# Mutations at the interface of a nanobody and a glutaredoxin domain-containing protein

Target, a glutaredoxin domain-containing protein from Bacillaceae: MSTSIIVYTQQSCSHCHRQMEWMNKKHIPFEERDISNEDCRNEFLDLEGKGTPLTLLKSKNTNEIITGFNEKMLAKRLLLD

Starting nanobody (numbered sequentially along the chain): EVQLVESGGGQVETGGSLRLSCQASGSTDNIFRMAWFRQRPGKEREFVATIFVSNGSTTYGSSVKGRFTISRDNAKSTVYLQMNSLKPEDTAVYYCYAFIILGESWGQGTQVTVSS

All structures and effects on binding described here were computational predictions, and none was measured.

## CDR3 and the aromatic contact in CDR2

The first mutant carried E104D, which shortened a CDR3 glutamate that had no stable contact with the target. The mutation was computed to be favorable, and the mutant became the running best. Asp104 made no stable contact either, and binder Ile31 and Met34 lost their packing against target Met1, so the contacts did not explain the gain.

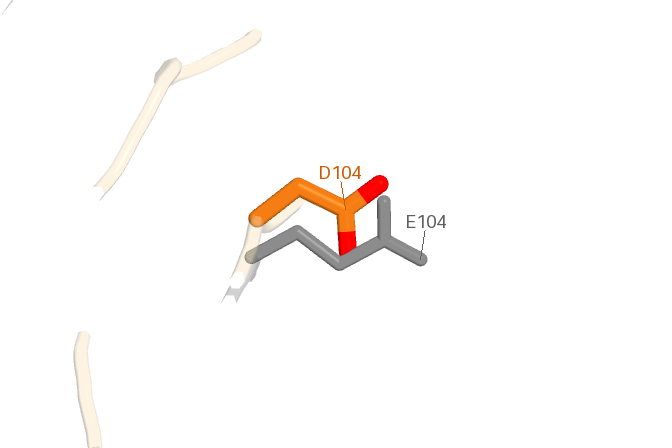
The E104D site, with the old side chain in gray and the new one in orange; target residues, where close-ups include them, are blue. Only one of the repeated predictions is pictured each time, with dashes for its possible hydrogen bonds; the text goes by what most predictions agree on, which may be fewer bonds.

In CDR2, F52L replaced a phenylalanine that lay against target Ile5, Ile28 and Pro29. Relative to the running best, this was computed to be strongly unfavorable. The mutant could not be placed reliably on the target. Leucine is also hydrophobic, which suggested that this nonpolar patch needed the breadth of an aromatic ring.

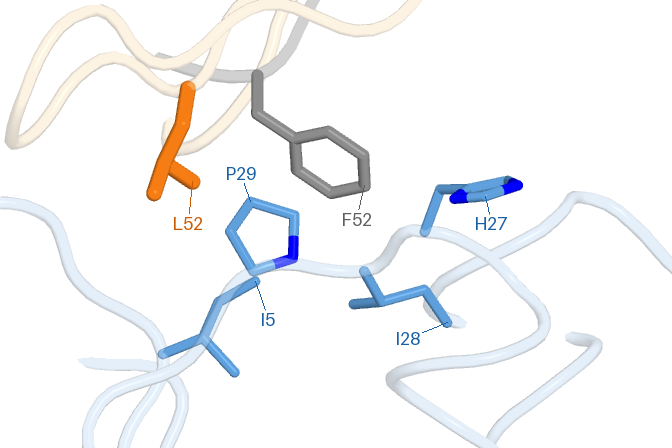
F52L with target Ile5, His27, Ile28 and Pro29.

Ile100 in CDR3, whose backbone formed a hydrogen bond with target Arg77, was enlarged by I100W. The computed effect was highly unfavorable, and the binding mode became uncertain. A bulky indole may have distorted the loop that presented this backbone to the target.

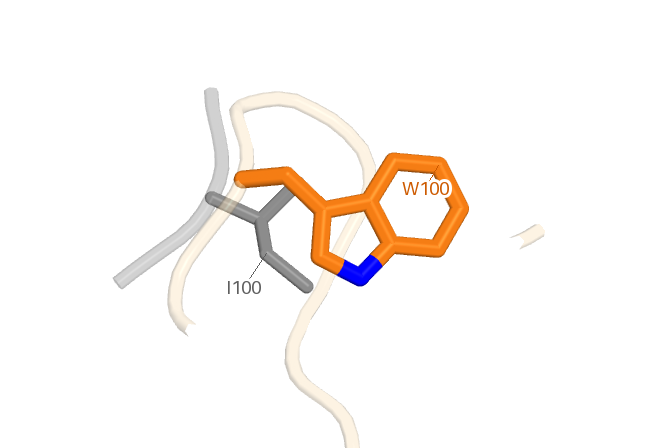
The I100W site in CDR3.

L102G removed the side chain of a CDR3 leucine that rested against target Thr62 and Glu64 and made a backbone hydrogen bond to Glu64. This mutation was computed to be unfavorable. Gly102 kept the hydrogen bond but lost the packing, and binder Asn30 lost a hydrogen bond to target Thr62. Less buried surface and a more flexible loop probably both contributed.

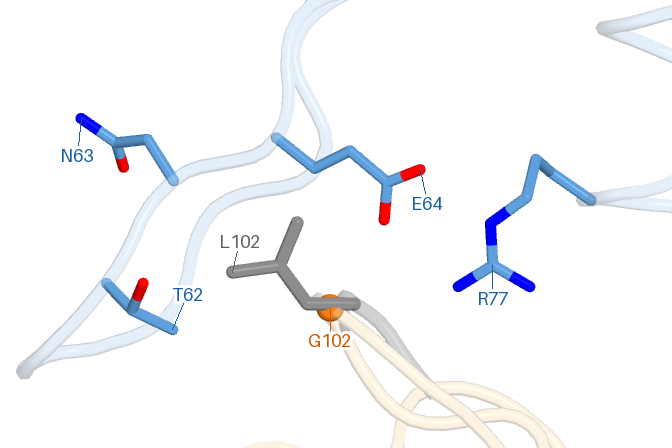
L102G with target Thr62, Asn63, Glu64 and Arg77.

The next mutation, I100V, took one carbon from the CDR3 isoleucine whose backbone bonded to target Arg77. It was computed to be favorable and joined E104D in the running best. Val100 made the same hydrogen bond, so the contacts offered no direct explanation. Taken with the tryptophan mutant, the result suggested that a compact, β-branched residue suited the loop here.

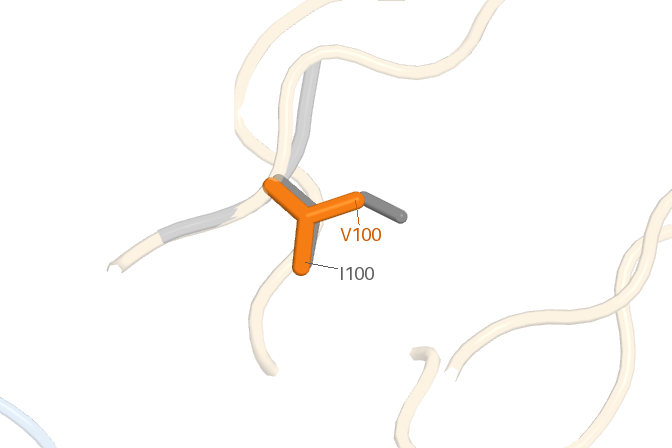
The I100V site in CDR3.

## CDR1 and the center of CDR3

I31T placed a smaller, polar residue at a CDR1 position that reached target Thr3 through a backbone hydrogen bond. The prediction was strongly unfavorable. Thr31 retained that bond, leaving the loss unexplained by contacts, although the hydrophobic isoleucine may have helped to hold CDR1 in shape.

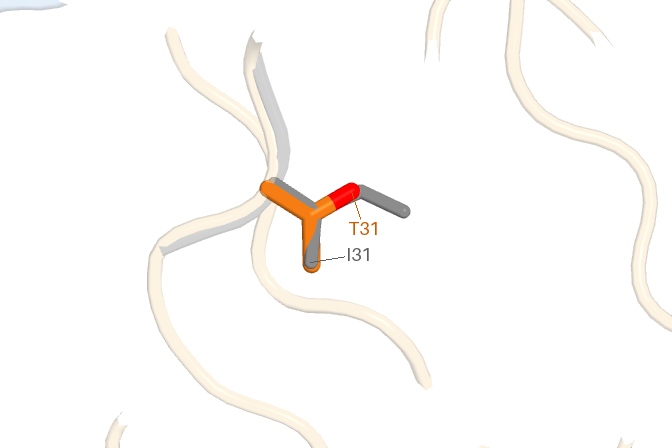
The I31T site in CDR1.

Binder Ile101 sat against target Leu57, Lys58, Ser59, Thr62 and Asn63, and I101D exchanged it for an acidic residue. This was computed to be very unfavorable, with no dependable arrangement of the complex. A carboxylate is costly to strip of water and was probably a poor substitute for a closely packed hydrocarbon, even with a target lysine nearby.

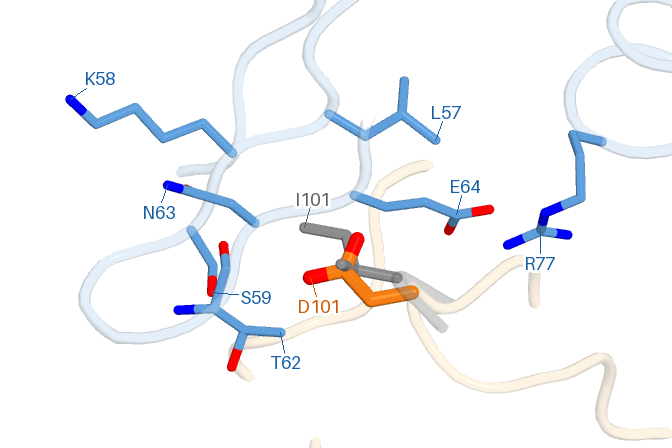
I101D overlaid on the earlier pose, with target Leu57, Lys58, Ser59, Thr62, Asn63, Glu64 and Arg77.

R33N shortened and neutralized a CDR1 arginine that hydrogen-bonded to the backbone of target Leu78 and leaned on Leu79. A large unfavorable effect was computed, and the nanobody's position was poorly defined. Asparagine can also donate hydrogen bonds, but it likely lacked the reach to engage this C-terminal stretch of the target.

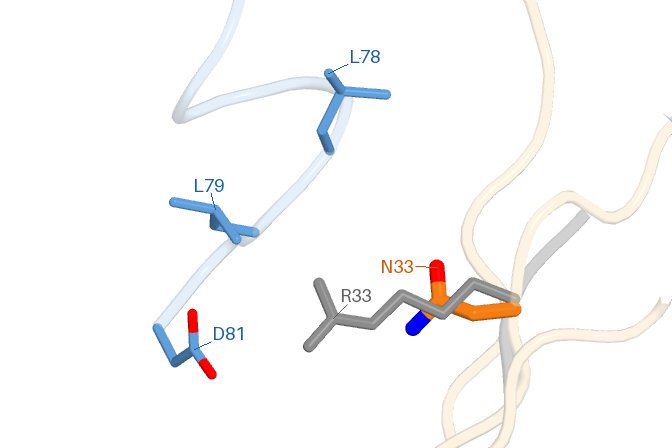
R33N overlaid on the earlier pose, with target Leu78, Leu79 and Asp81.

Thr28 in CDR1 had no persistent target contact, and T28F gave it a large aromatic side chain. The mutation was computed to be strongly unfavorable. No trustworthy complex emerged, and the cause was unclear; the ring may have disturbed CDR1 or crowded the target's N terminus.

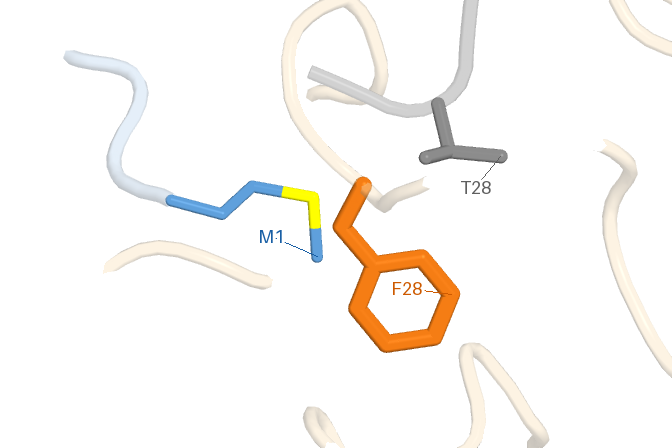
T28F overlaid on the earlier pose, with target Met1.

At the adjacent position, D29T removed the charge of an aspartate that only grazed target Thr3 and Ser59. The computed outcome was highly unfavorable, and the mutant had no well-defined placement. Such light contacts hardly accounted for the loss, which raised the possibility that Asp29 supported the conformation of its own loop.

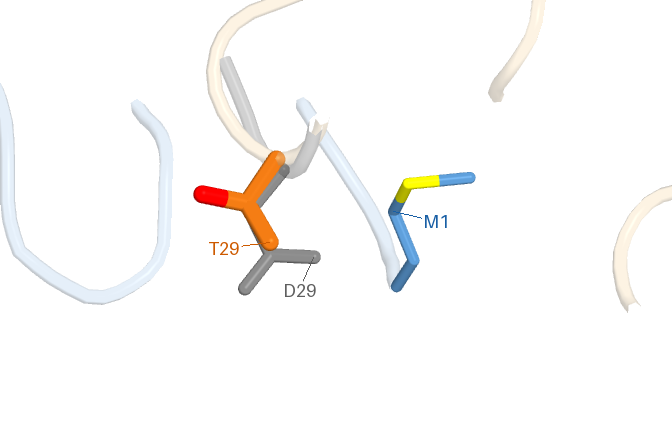
D29T overlaid on the earlier pose, with target Met1.

## CDR2 and the flanks of CDR3

F52G deleted the CDR2 ring that covered target Ile5, Ile28 and Pro29. This was computed to be very unfavorable and left the binding geometry unresolved. As with leucine, the likely cause was inadequate coverage of the hydrophobic patch, perhaps compounded by the flexibility of glycine.

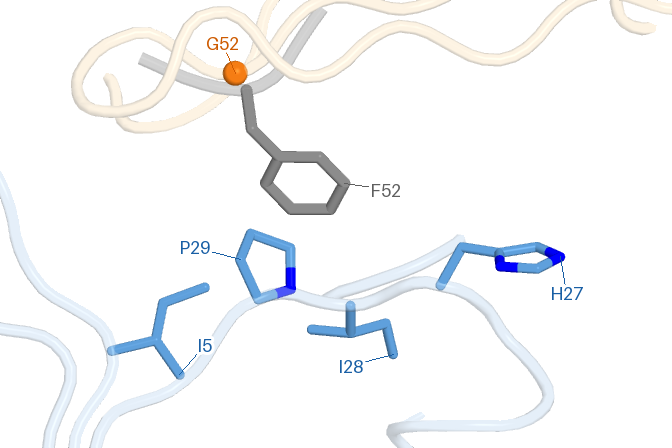
F52G overlaid on the earlier pose, with target Ile5, His27, Ile28 and Pro29.

At the base of CDR3, Y97T replaced a tyrosine in contact with target Leu80. The predicted effect was strongly unfavorable. Thr97 had no stable target contact, binder Phe99 came away from target Leu78 and Leu79, and binder Asn30 lost its hydrogen bond to target Thr62. Binder Phe32 and Arg33 gained packing against target Arg77 and Leu78, respectively, and binder Asp104 formed a salt bridge with Arg77. These gains apparently did not offset the loss of aromatic packing around the target's leucines.

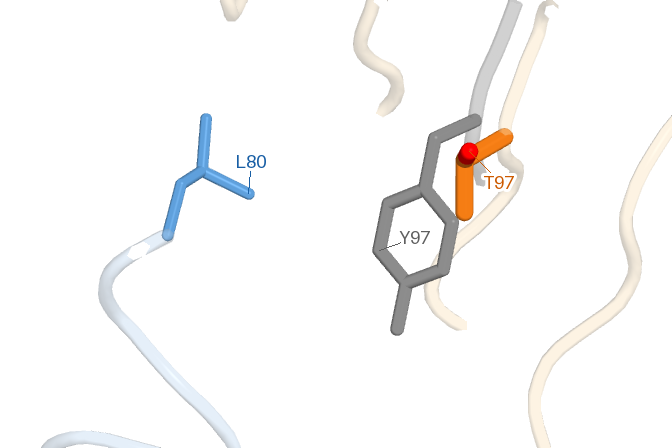
Y97T with target Leu80.

G103S added a small polar side chain to a CDR3 glycine that lightly brushed target Arg77. The mutation was computed to be roughly neutral and was not carried forward. Ser103 formed a backbone hydrogen bond to Arg77, and binder Ile31 regained contact with target Met1. An exposed hydrogen bond largely replaces one with water, which may be why the added contacts brought no clear benefit.

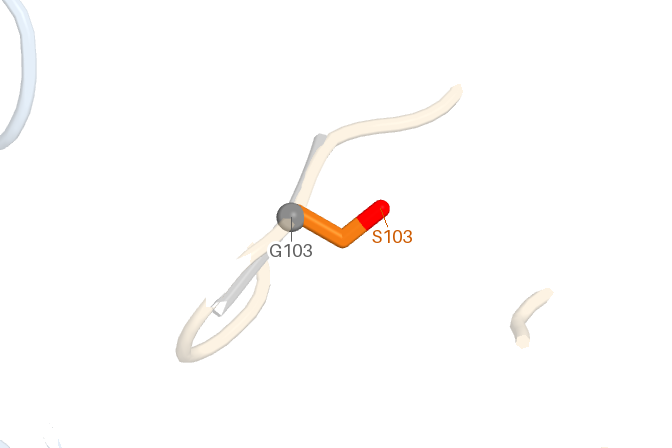
The G103S site in CDR3.

With F52W, tryptophan took the place of the CDR2 phenylalanine facing target Ile5, Ile28 and Pro29. A strongly favorable effect was computed, and the mutation was added to the running best. Trp52 engaged the same target residues. Elsewhere, binder Asn30 gained packing against target Thr62, while binder Arg33 and Phe47 replaced Tyr97 and Trp106 against target Leu80. The broader indole probably covered the nonpolar patch more fully, consistent with the losses predicted for leucine and glycine.

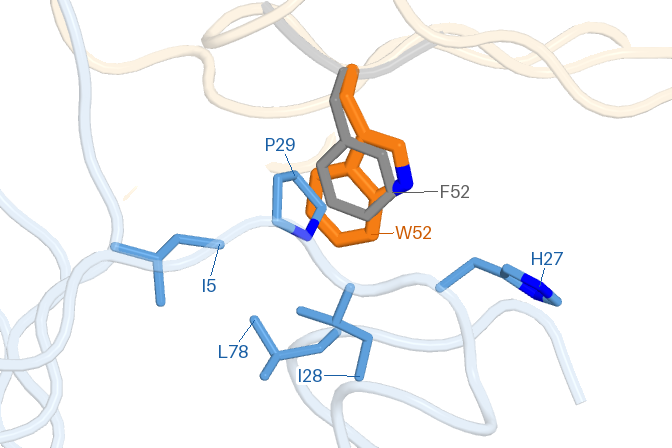
F52W with target Ile5, His27, Ile28, Pro29 and Leu78.

## Loop positions near the target's N terminus

D29T was then made in the Trp52 background, where binder Asp29 had marginal contact with target Ser2, Thr3 and Ser59. It was again computed to be strongly unfavorable, and the complex could not be modelled with confidence. The change in CDR2 evidently had not relieved the dependence on this aspartate.

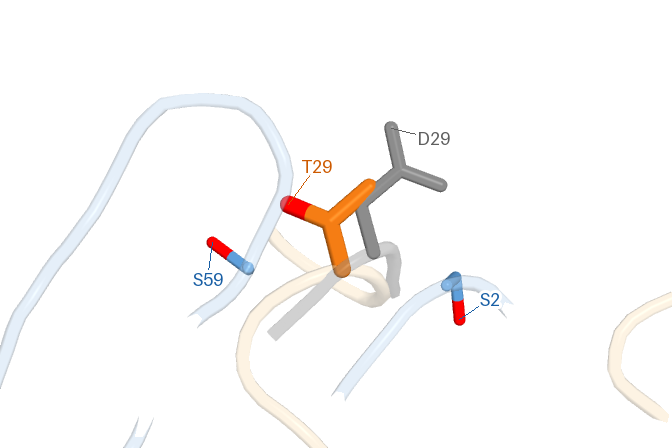
D29T overlaid on the earlier pose, with target Ser2 and Ser59.

S54K introduced a long, positively charged side chain at a CDR2 serine that skimmed target Met1, Thr3 and Pro29. The computed result was very unfavorable, with no reliable orientation for the nanobody. Lysine may have been too large for this edge of the interface, or may have been repelled by nearby target Lys58.

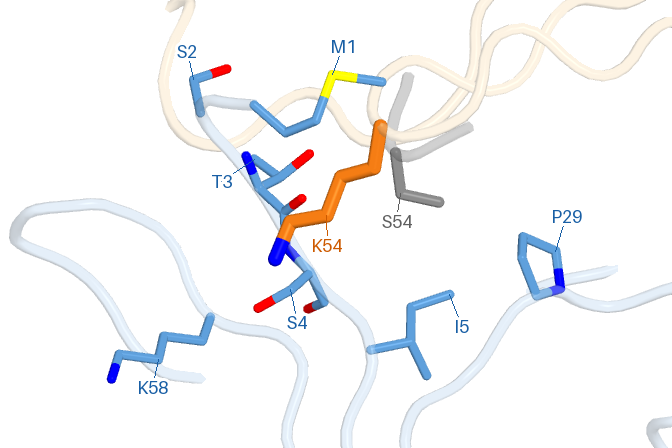
S54K overlaid on the earlier pose, with target residues including Met1, Thr3, Pro29 and Lys58.

I31F put an aromatic ring at the CDR1 position whose backbone bonded to target Thr3. This mutation was computed to be highly unfavorable. The bond persisted and binder Ile101 gained contact with target Asn63, but binder Asn30, Phe32 and Phe99 lost packing against target Thr62, Thr3 and Leu78, respectively. Since both threonine and phenylalanine fared poorly, the loop seemed to depend on the shape of isoleucine as well as its hydrophobicity.

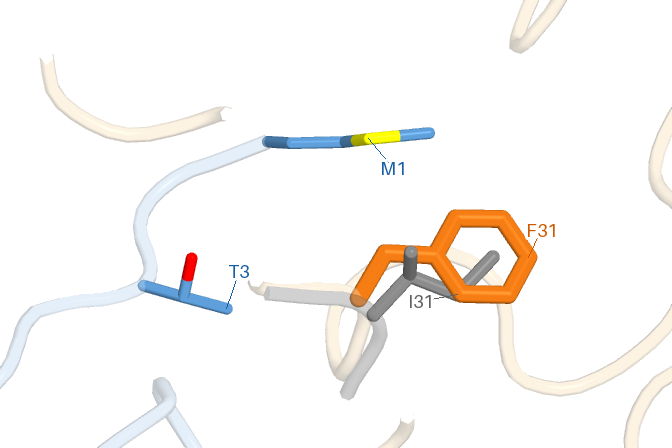
I31F with target Met1 and Thr3.

D29A trimmed the CDR1 aspartate bordering target Ser2, Thr3 and Ser59 to a methyl side chain. Its computed effect was strongly unfavorable, and the mode of binding was uncertain. Alanine and threonine differ in shape but both lack a carboxylate, so that group may have mattered for loop structure or electrostatics in a way the contacts did not reveal.

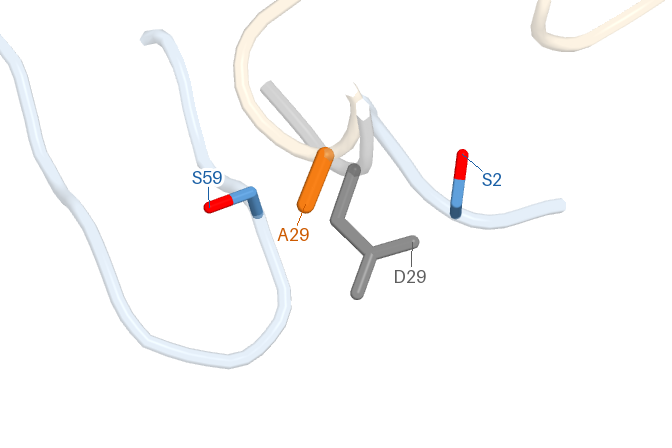
D29A overlaid on the earlier pose, with target Ser2 and Ser59.

## What the target wants from a binder

The best design overall combined F52W, I100V and E104D, and its predicted binding was far more favorable than that of the starting nanobody. Its interface was modelled with confidence and included a salt bridge between binder Asp104 and target Arg77, which had not been evident when E104D was introduced.

Final nanobody: EVQLVESGGGQVETGGSLRLSCQASGSTDNIFRMAWFRQRPGKEREFVATIWVSNGSTTYGSSVKGRFTISRDNAKSTVYLQMNSLKPEDTAVYYCYAFVILGDSWGQGTQVTVSS

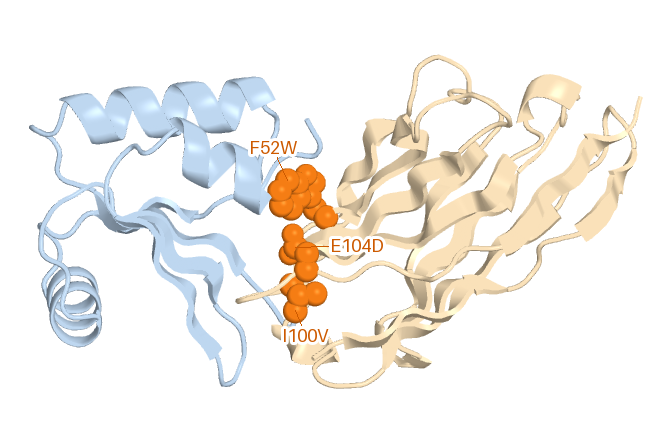
The whole final complex, with the target in pale blue, the nanobody in pale orange and the side chains that differ from the start as orange spheres.

The predictions favored hydrophobic coverage of three parts of the target. The patch of Ile5, Ile28 and Pro29 preferred a large aromatic residue at binder position 52, with tryptophan the best of those tried. The surface from Leu57 to Glu64 suited the aliphatic side chains of binder Ile101 and Leu102. The C-terminal leucines, Leu78 to Leu80, were met by binder Phe99 and the long side chain of Arg33, with Phe32 against target Leu78 and Phe37, Phe47 and Thr50 around target Leu80.

Backbone hydrogen bonds linked binder positions 31, 100 and 102 to target Thr3, Arg77 and Glu64, respectively, while binder Asn30 bonded to target Ser59 and Thr62. The models also favored particular binder side chains that made little direct contact: Thr28, Asp29, Ile31, Ser54 and a compact valine at position 100. They argued against shrinking the residues at positions 33, 52, 97 and 102, introducing aspartate at 101 or lysine at 54, removing the carboxylate at 29, and adding aromatic bulk at 28, 31 or 100.